Engineer: A phenylalanine sits among the strands of our target, RHINO from the melanogaster subgroup, and a nanobody is to bind there.

The target sequence is: GSTKPFGVNRGLDLDKILHCYQMNDDLFMFVTWKGCSSIDAVHINDIKEAYPLQIIKYFESLRIIVPKGSGSGSGSGS

The starting nanobody is: QVQLQESGGGLVQAGGSLRLSCAASGQIFSTYLLGWFRQAPGKEREFVALIYWADGSTYYADSVQGRFTISRDNAETTVYLQMNSLKPEDTAVYYCAAIRLRFSSYVPNEEYWGQGTQVTVSS

Predicted starting complex, target first:
Amino acid sequence: GSTKPFGVNRGLDLDKILHCYQMNDDLFMFVTWKGCSSIDAVHINDIKEAYPLQIIKYFESLRIIVPKGSGSGSGSGS
Amino acid sequence: QVQLQESGGGLVQAGGSLRLSCAASGQIFSTYLLGWFRQAPGKEREFVALIYWADGSTYYADSVQGRFTISRDNAETTVYLQMNSLKPEDTAVYYCAAIRLRFSSYVPNEEYWGQGTQVTVSS
């Protein structure tokens, strides 16, 4: 029922980030947990302090990699 | 309320192929993930492949990446799993699942599950 723990309240370690979904200014990540087969949509703010490297690895794994350190000033091609 | 019916399971030799189907009845909203989980004897149920209904994005467990393909038929609300290059370790009961994501730390997802279909891969 609705009283069972979910999301970060499960008290489980993050396993895998499957998807990132944006709702206006909010980012939610679909995640799996170690020791549990459930999938939750958790706000990125709930996991970014505990799992920053896993979040970075998720974004690096996308087919279109957003270069965040390579071209803040890449005006050569403008 | 969503009801799910799997079909297509069976016995197949290693290296073979099988296609599972899951017919969903009821209303599937854009916030649903639909797809497949599996459970082998003595193991925990594990994620296999999912489609996010809003944009059709697909996700695969590492163990099946490149061998399995999930697809959908929006008109009949049916999800398919094409399983190629099957291995004995793919032997499991495969469950279709529909998960209504709740974008909230305070409200749990709604989860609907099929009865499961057995896939057995012989060596």

Analyst: All structures and outcomes here are computed, with no experiment behind them. Numbering runs sequentially along each chain, not by an antibody scheme. The starting nanobody has no reliably modelled position on the target.

Engineer: Is the Y52M variant, in CDR2, a poorer binder than the start?

Analyst: Yes, a poorer one by prediction. A flexible thioether replaces an aromatic ring, but neither design docks convincingly, so contacts cannot explain the difference.

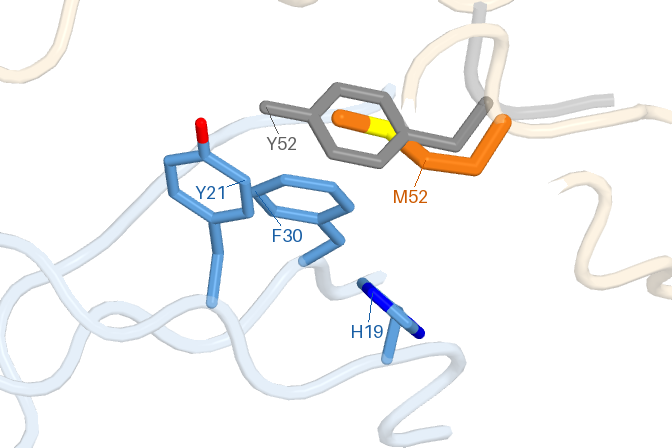
Y52M near the target's His19, Tyr21 and Phe30, with old side chains gray, new ones orange and target residues blue. Throughout, dashed lines are the polar contacts of just the one model drawn; only those that persist from model to model count as bonds in the text.

Engineer: Is Y59L, also in CDR2, an improvement or a regression?

Analyst: A predicted improvement. The nanobody now has a defined position, with Leu59 against the target's Leu18 and His19, where a compact hydrophobic side chain plausibly fits. This becomes the best design so far.

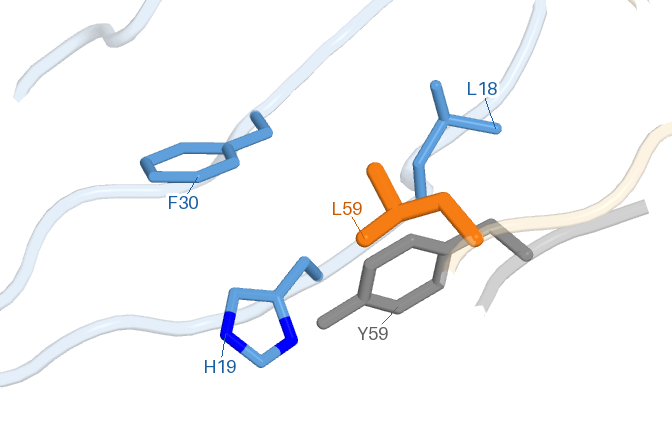
Y59L with the target's Leu18, His19 and Phe30.

Engineer: Would the L59F variant lose grip on the target?

Analyst: No, its predicted grip stays about the same. The ring keeps leucine's partners and reaches the target's Phe30, while the binder's Ser105 gains a hydrogen bond to the target's Asp46. The additions bring no clear benefit, so Leu59 stays.

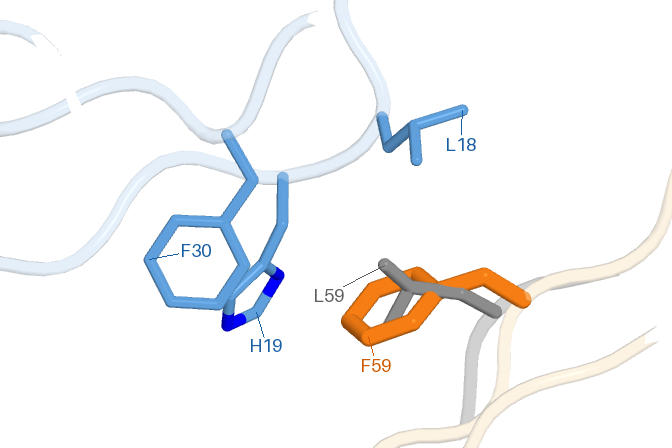
L59F with the target's Leu18, His19 and Phe30.

Engineer: Would L33F, S57V and N109L, one in each CDR, together outcompete the best design so far?

Analyst: No, the variant is predicted to lose, and its placement becomes uncertain. Leu33 rests on the target's Phe30 and Ile39. Ser57 hydrogen-bonds to the target's His19, and Asn109 to its Asp40 and Ile39 backbone. Valine and leucine side chains cannot make those bonds, though no single replacement can be blamed.

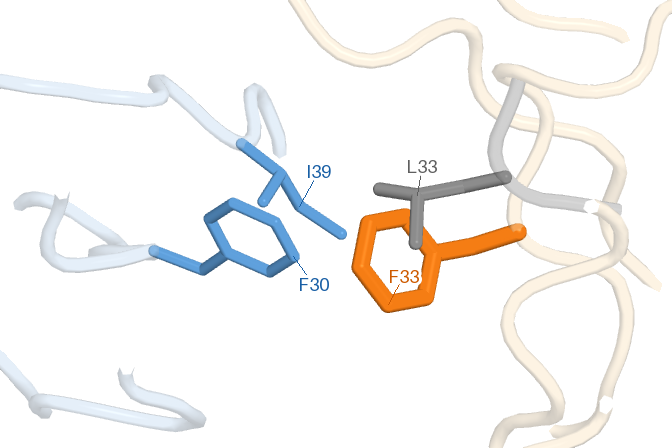
L33F with the target's Phe30 and Ile39.

Engineer: Does P108R with N109V, in CDR3, improve binding?

Analyst: No, the prediction is a large regression, without a dependable docking. Pro108 lies against the target's Phe6. Arginine gives up proline's rigidity and valine removes Asn109's hydrogen-bonding amide, so either could be responsible.

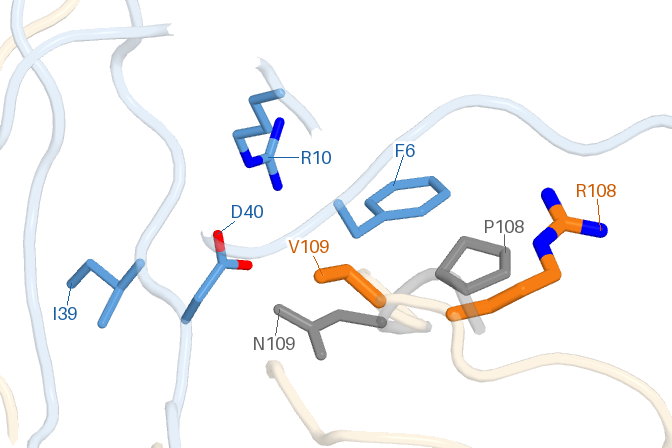
P108R and N109V overlaid on the earlier pose, near the target's Phe6, Ile39 and Asp40.

Engineer: Is the CDR3 variant with S105L, Y106N and P108L a poorer binder?

Analyst: Yes, it is predicted to be poorer, with no settled position. Ser105 and Tyr106 only graze the loop around the target's Phe6, while Pro108 makes firmer contact. The replacements may disturb the shape of CDR3, but their effects cannot be separated.

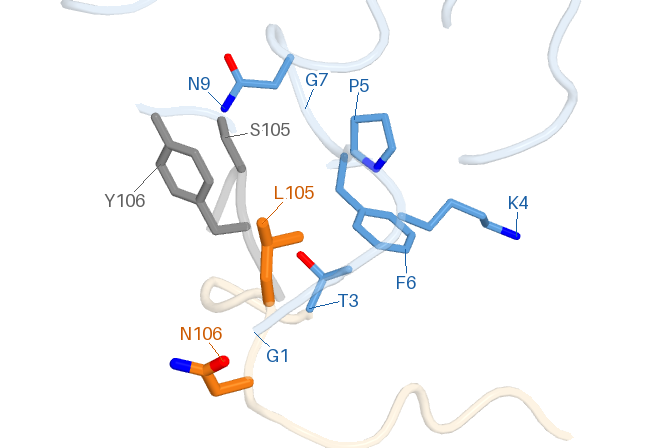
S105L and Y106N overlaid on the earlier pose, near the target's Phe6, Gly7 and Asn9.

Engineer: Is Y52E with L59I an improvement or a regression?

Analyst: A computed regression, with uncertain docking. Tyr52 meets the target's Tyr21 and Phe30, an aromatic surface that probably suits a carboxylate badly. Isoleucine's earlier branching could also spoil the fit against the target's Leu18 and His19.

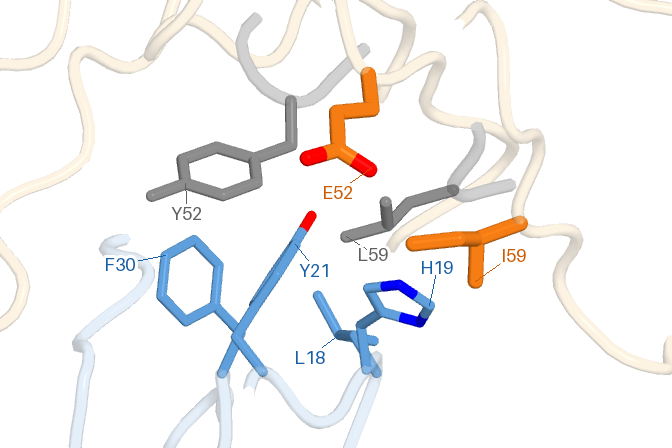
Y52E and L59I with the target's Leu18, His19, Tyr21 and Phe30.

Engineer: Would F103Q, in CDR3, lose grip?

Analyst: Yes, its predicted grip loosens greatly, and the model cannot place it. Phe103 nestles among the target's Tyr21, Met23, Phe28, Phe30 and Ala41. This lone replacement suggests that a polar amide is a poor filling for that hydrophobic pocket.

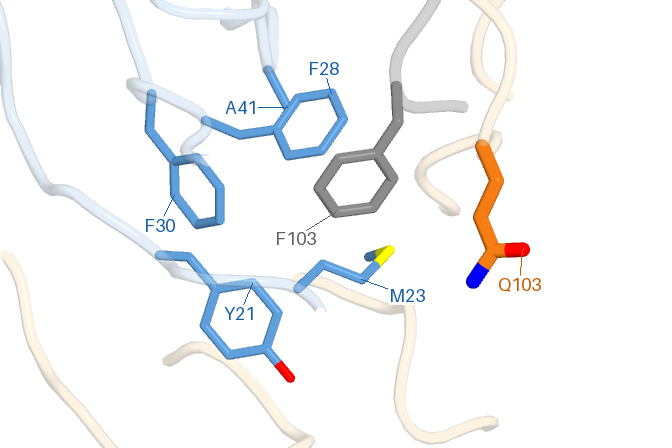
F103Q overlaid on the earlier pose, with the target's Tyr21, Met23, Phe28, Phe30 and Ala41.

Engineer: Would L50D with L59I, both in CDR2, outcompete the best design so far?

Analyst: No, it is expected to lose, and has no clear docking. Leu50 only brushes the target's Ile39, but burying a charge there could be costly. L59I again comes with another replacement, so its own effect is unknown.

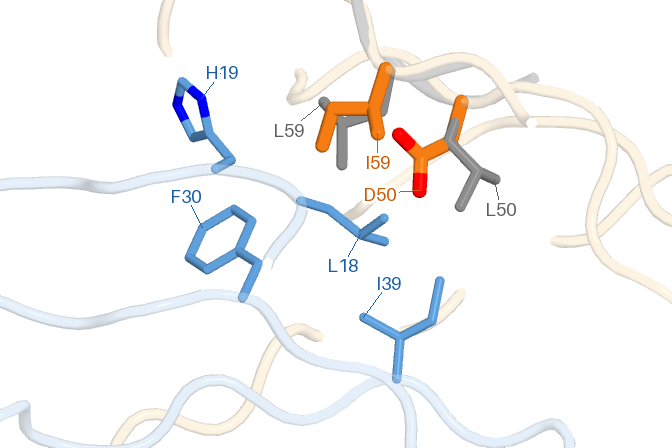
L50D and L59I overlaid on the earlier pose, with the target's Leu18, His19, Phe30 and Ile39.

Engineer: Does A54Y in CDR2 with Y106F in CDR3 improve binding?

Analyst: No, it is a large predicted regression, with no trustworthy placement. Ala54 skims the target's Tyr21, and Tyr106 its Phe6 and Asn9. Added bulk or the lost hydroxyl might matter, but such light contacts explain little.

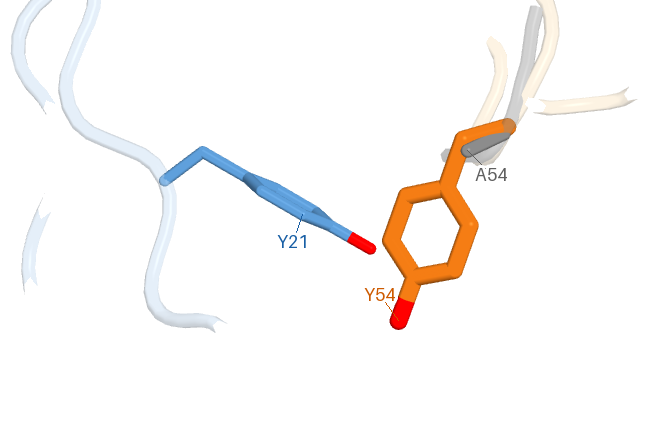
A54Y overlaid on the earlier pose, beside the target's Tyr21.

Engineer: Is L33Y, in CDR1, a poorer binder?

Analyst: Yes, far poorer by prediction, and the docking becomes unreliable. Leucine fits against the target's Phe30 and Ile39, where a larger, rigid ring may lack room.

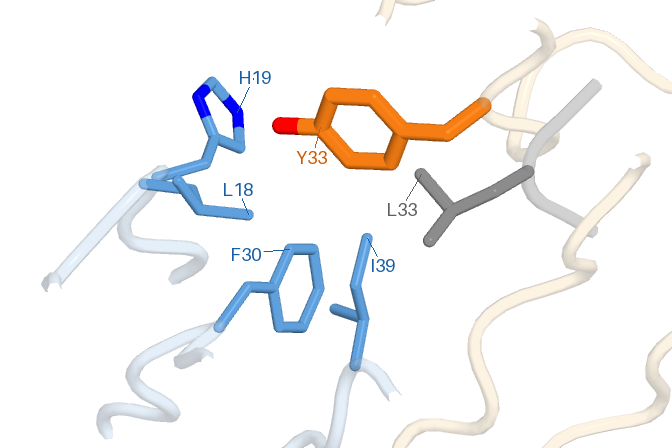
L33Y with the target's Leu18, His19, Phe30 and Ile39.

Engineer: Is Y52W with L101M, in CDR2 and CDR3, an improvement or a regression?

Analyst: A predicted improvement. Trp52 keeps the target's Tyr21 and Phe30 and adds His19. Met101 keeps the target's Phe30 and Ala41 and adds Asp40, while the binder's Leu33 loses touch with the target's Ile39. The broader ring and longer chain may both cover the surface better, and both carry forward.

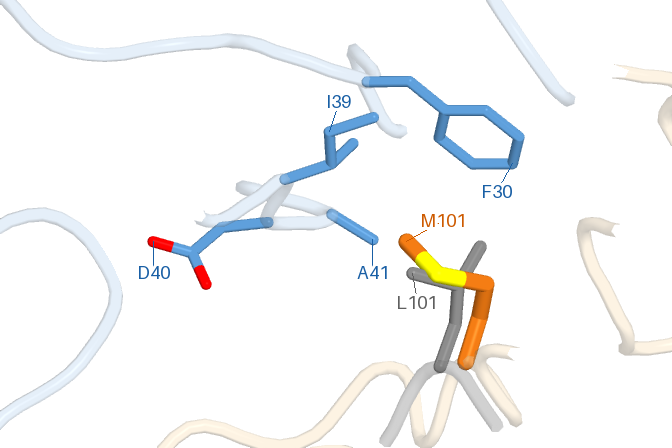
L101M with the target's Phe30, Ile39, Asp40 and Ala41.

Engineer: Would F103L with V107P, in CDR3, lose grip?

Analyst: Yes, its modelled grip loosens sharply, leaving no firm placement. Leucine offers the hydrophobic pocket less surface than phenylalanine. Val107 hardly meets the target's Phe6, but proline there could constrain the binder's loop.

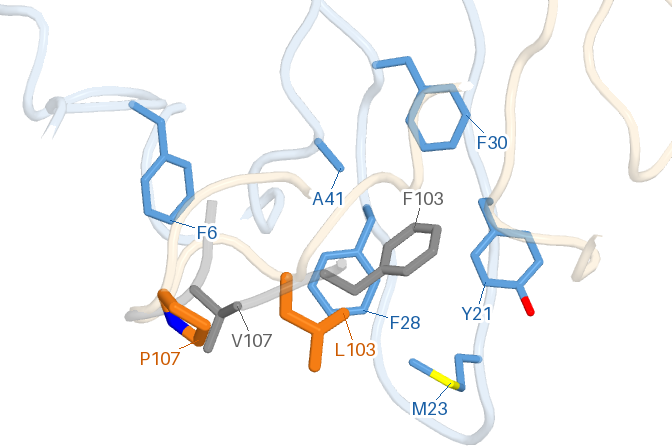
F103L and V107P with the target's Phe6, Tyr21, Met23, Phe28 and Phe30.

Engineer: Would L59Y, F103L and V107P together outcompete the best design so far?

Analyst: Yes, they are predicted to, and all three carry forward. Tyr59 keeps the target's Leu18 and His19 as partners, and both it and Trp52 now hydrogen-bond to His19. Leu103 retains the target's Tyr21, Met23 and Phe28 but not Phe30 or Ala41, and Pro107 has no lasting contact.

Elsewhere, Leu33 trades the target's Phe30 for Ile39, and framework Phe37 meets the target's Ser37. Leu50 and Pro108 lose their contacts. Only Tyr59 separates this variant from the previous one, yet leucine does better in the starting design, so tyrosine's value apparently depends on the surrounding replacements.

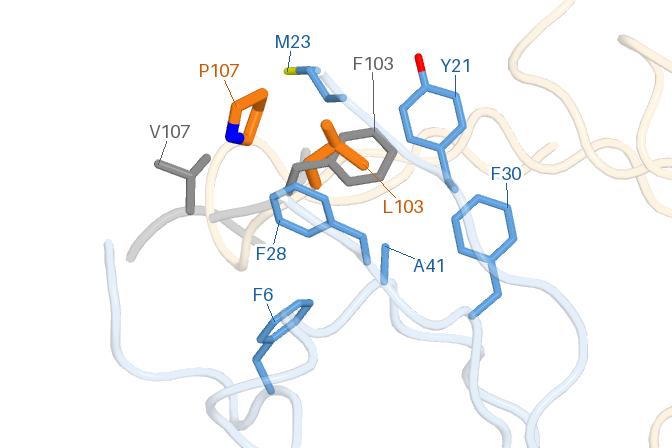
F103L and V107P with the target's Phe6, Tyr21, Met23, Phe28 and Phe30.

Engineer: Does W52G with S104G and S105R, across CDR2 and CDR3, improve binding?

Analyst: No, a large regression is predicted, with no secure docking. Glycine removes Trp52's hydrogen bond to the target's His19 and its cover of Tyr21 and Phe30. Ser105 lies against the target's Phe6, where arginine may crowd, and Ser104 makes only glancing contact. The effects are entangled.

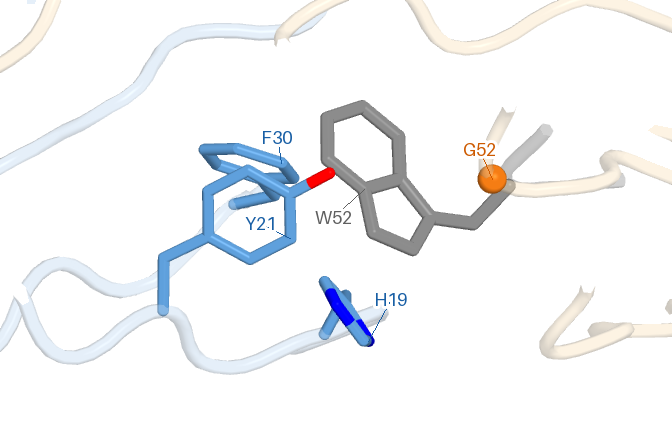
W52G with the target's His19, Tyr21 and Phe30.

Engineer: Is S105D with N109Y, in CDR3, a poorer binder?

Analyst: Yes, much poorer by prediction, and its position is unresolved. Aspartate would put a charge beside the target's Phe6, and tyrosine removes the amide that bonds to the target's Ile39 backbone. Either might hurt.

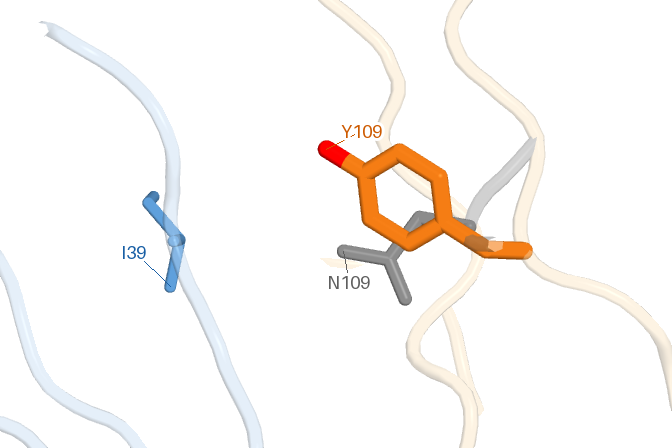
N109Y overlaid on the earlier pose, beside the target's Ile39.

Engineer: Is L33I an improvement or a regression?

Analyst: A large computed regression, with no convincing placement. Leu33 touches the target's Ile39, and isoleucine is just as large and hydrophobic. Together with the tyrosine result, this suggests that shape matters here.

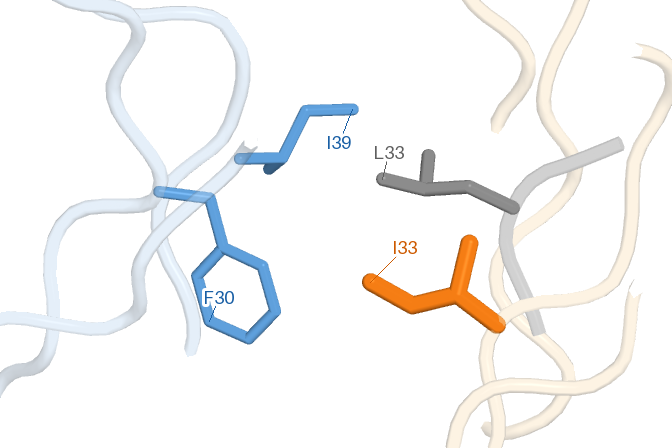
L33I with the target's Phe30 and Ile39.

Engineer: Would L33I with Y59T lose grip?

Analyst: Yes, its predicted grip is far looser, and the docking is doubtful. Threonine probably cannot match tyrosine's reach to the target's Leu18 and His19. But L33I is very damaging alone, so threonine's share is unclear.

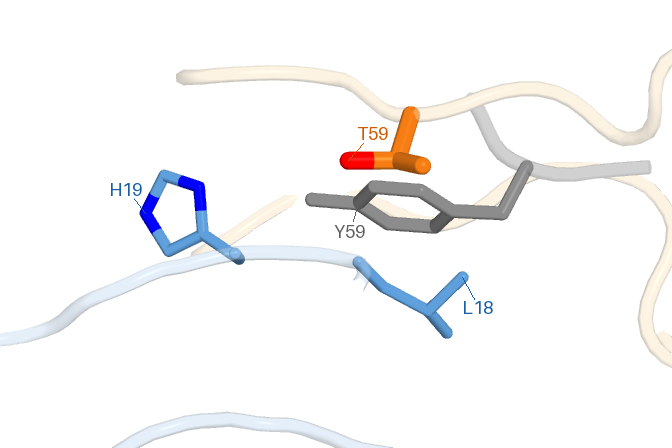
Y59T with the target's Leu18 and His19.

Engineer: Would S104G alone outcompete the best design so far?

Analyst: Yes, it is predicted to, and it is kept. Ser104 only grazes the target's Phe6 and Ala41, whereas Gly104 forms a backbone-to-backbone hydrogen bond with Ala41. Losing the side chain plausibly lets CDR3 bend or approach more closely. The earlier loss with S104G therefore probably comes from W52G, S105R or both.

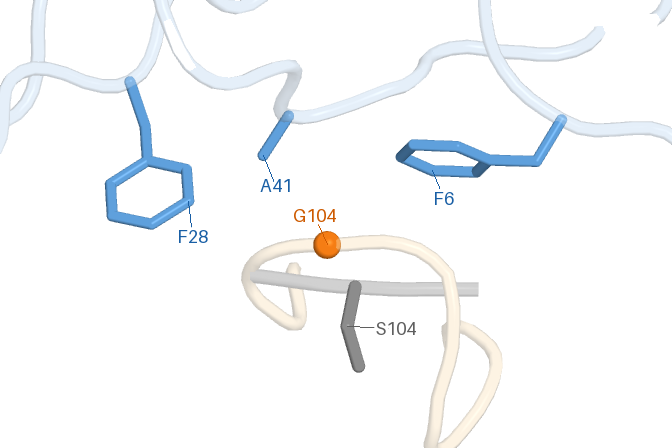
S104G with the target's Phe6, Phe28 and Ala41.

Engineer: Which design is best overall?

Analyst: That last variant, carrying Y52W, L101M, F103L, S104G and V107P, with Tyr59 restored. It is predicted to bind far better than the start, through a confidently modelled interface.

Its sequence is: QVQLQESGGGLVQAGGSLRLSCAASGQIFSTYLLGWFRQAPGKEREFVALIWWADGSTYYADSVQGRFTISRDNAETTVYLQMNSLKPEDTAVYYCAAIRMRLGSYPPNEEYWGQGTQVTVSS

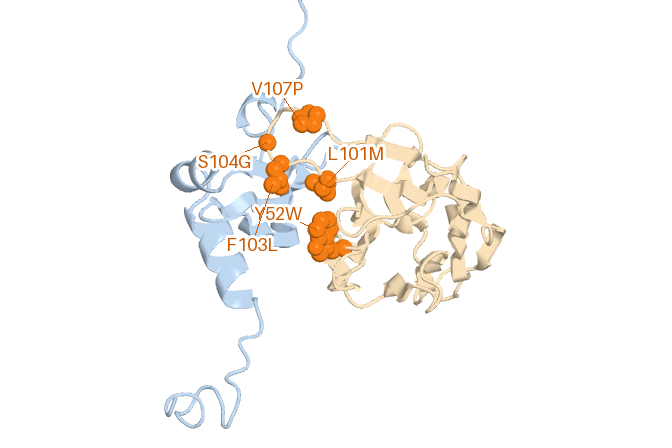
The final complex, with the target pale blue, the binder pale orange and side chains that differ from the start as orange spheres.

Engineer: What does this target want from a binder?

Analyst: The predictions favor hydrophobic cover of its strands, supported by hydrogen bonds. Trp52 spans the target's His19, Tyr21 and Phe30, and Tyr59 meets its Leu18 and His19, with both rings' polar groups bonding to His19. Met101 covers the target's Phe30, Ile39 and Ala41, and Leu33 adjoins Ile39. Position 103 needs a hydrophobic side chain for the target's Tyr21, Met23 and Phe28, with leucine succeeding here only alongside Tyr59.

Gly104 and Asn109 bond to the target's backbone at Ala41 and Ile39, and small Ser105 fits beside its Phe6. The framework contributes too: Phe47 lies on the target's Lys16, Leu18 and Thr32, and Asp62 forms a salt bridge with Lys16. Phe37, Glu44 and Arg45 meet the target's loop at Gly35 and Ser37.

The predictions most clearly disfavor glutamine at binder position 103, tyrosine or isoleucine at 33, and methionine at 52. Replacing Asn109 or adding charge beside the hydrophobic surface also looks unfavorable, though that evidence comes only from combined replacements.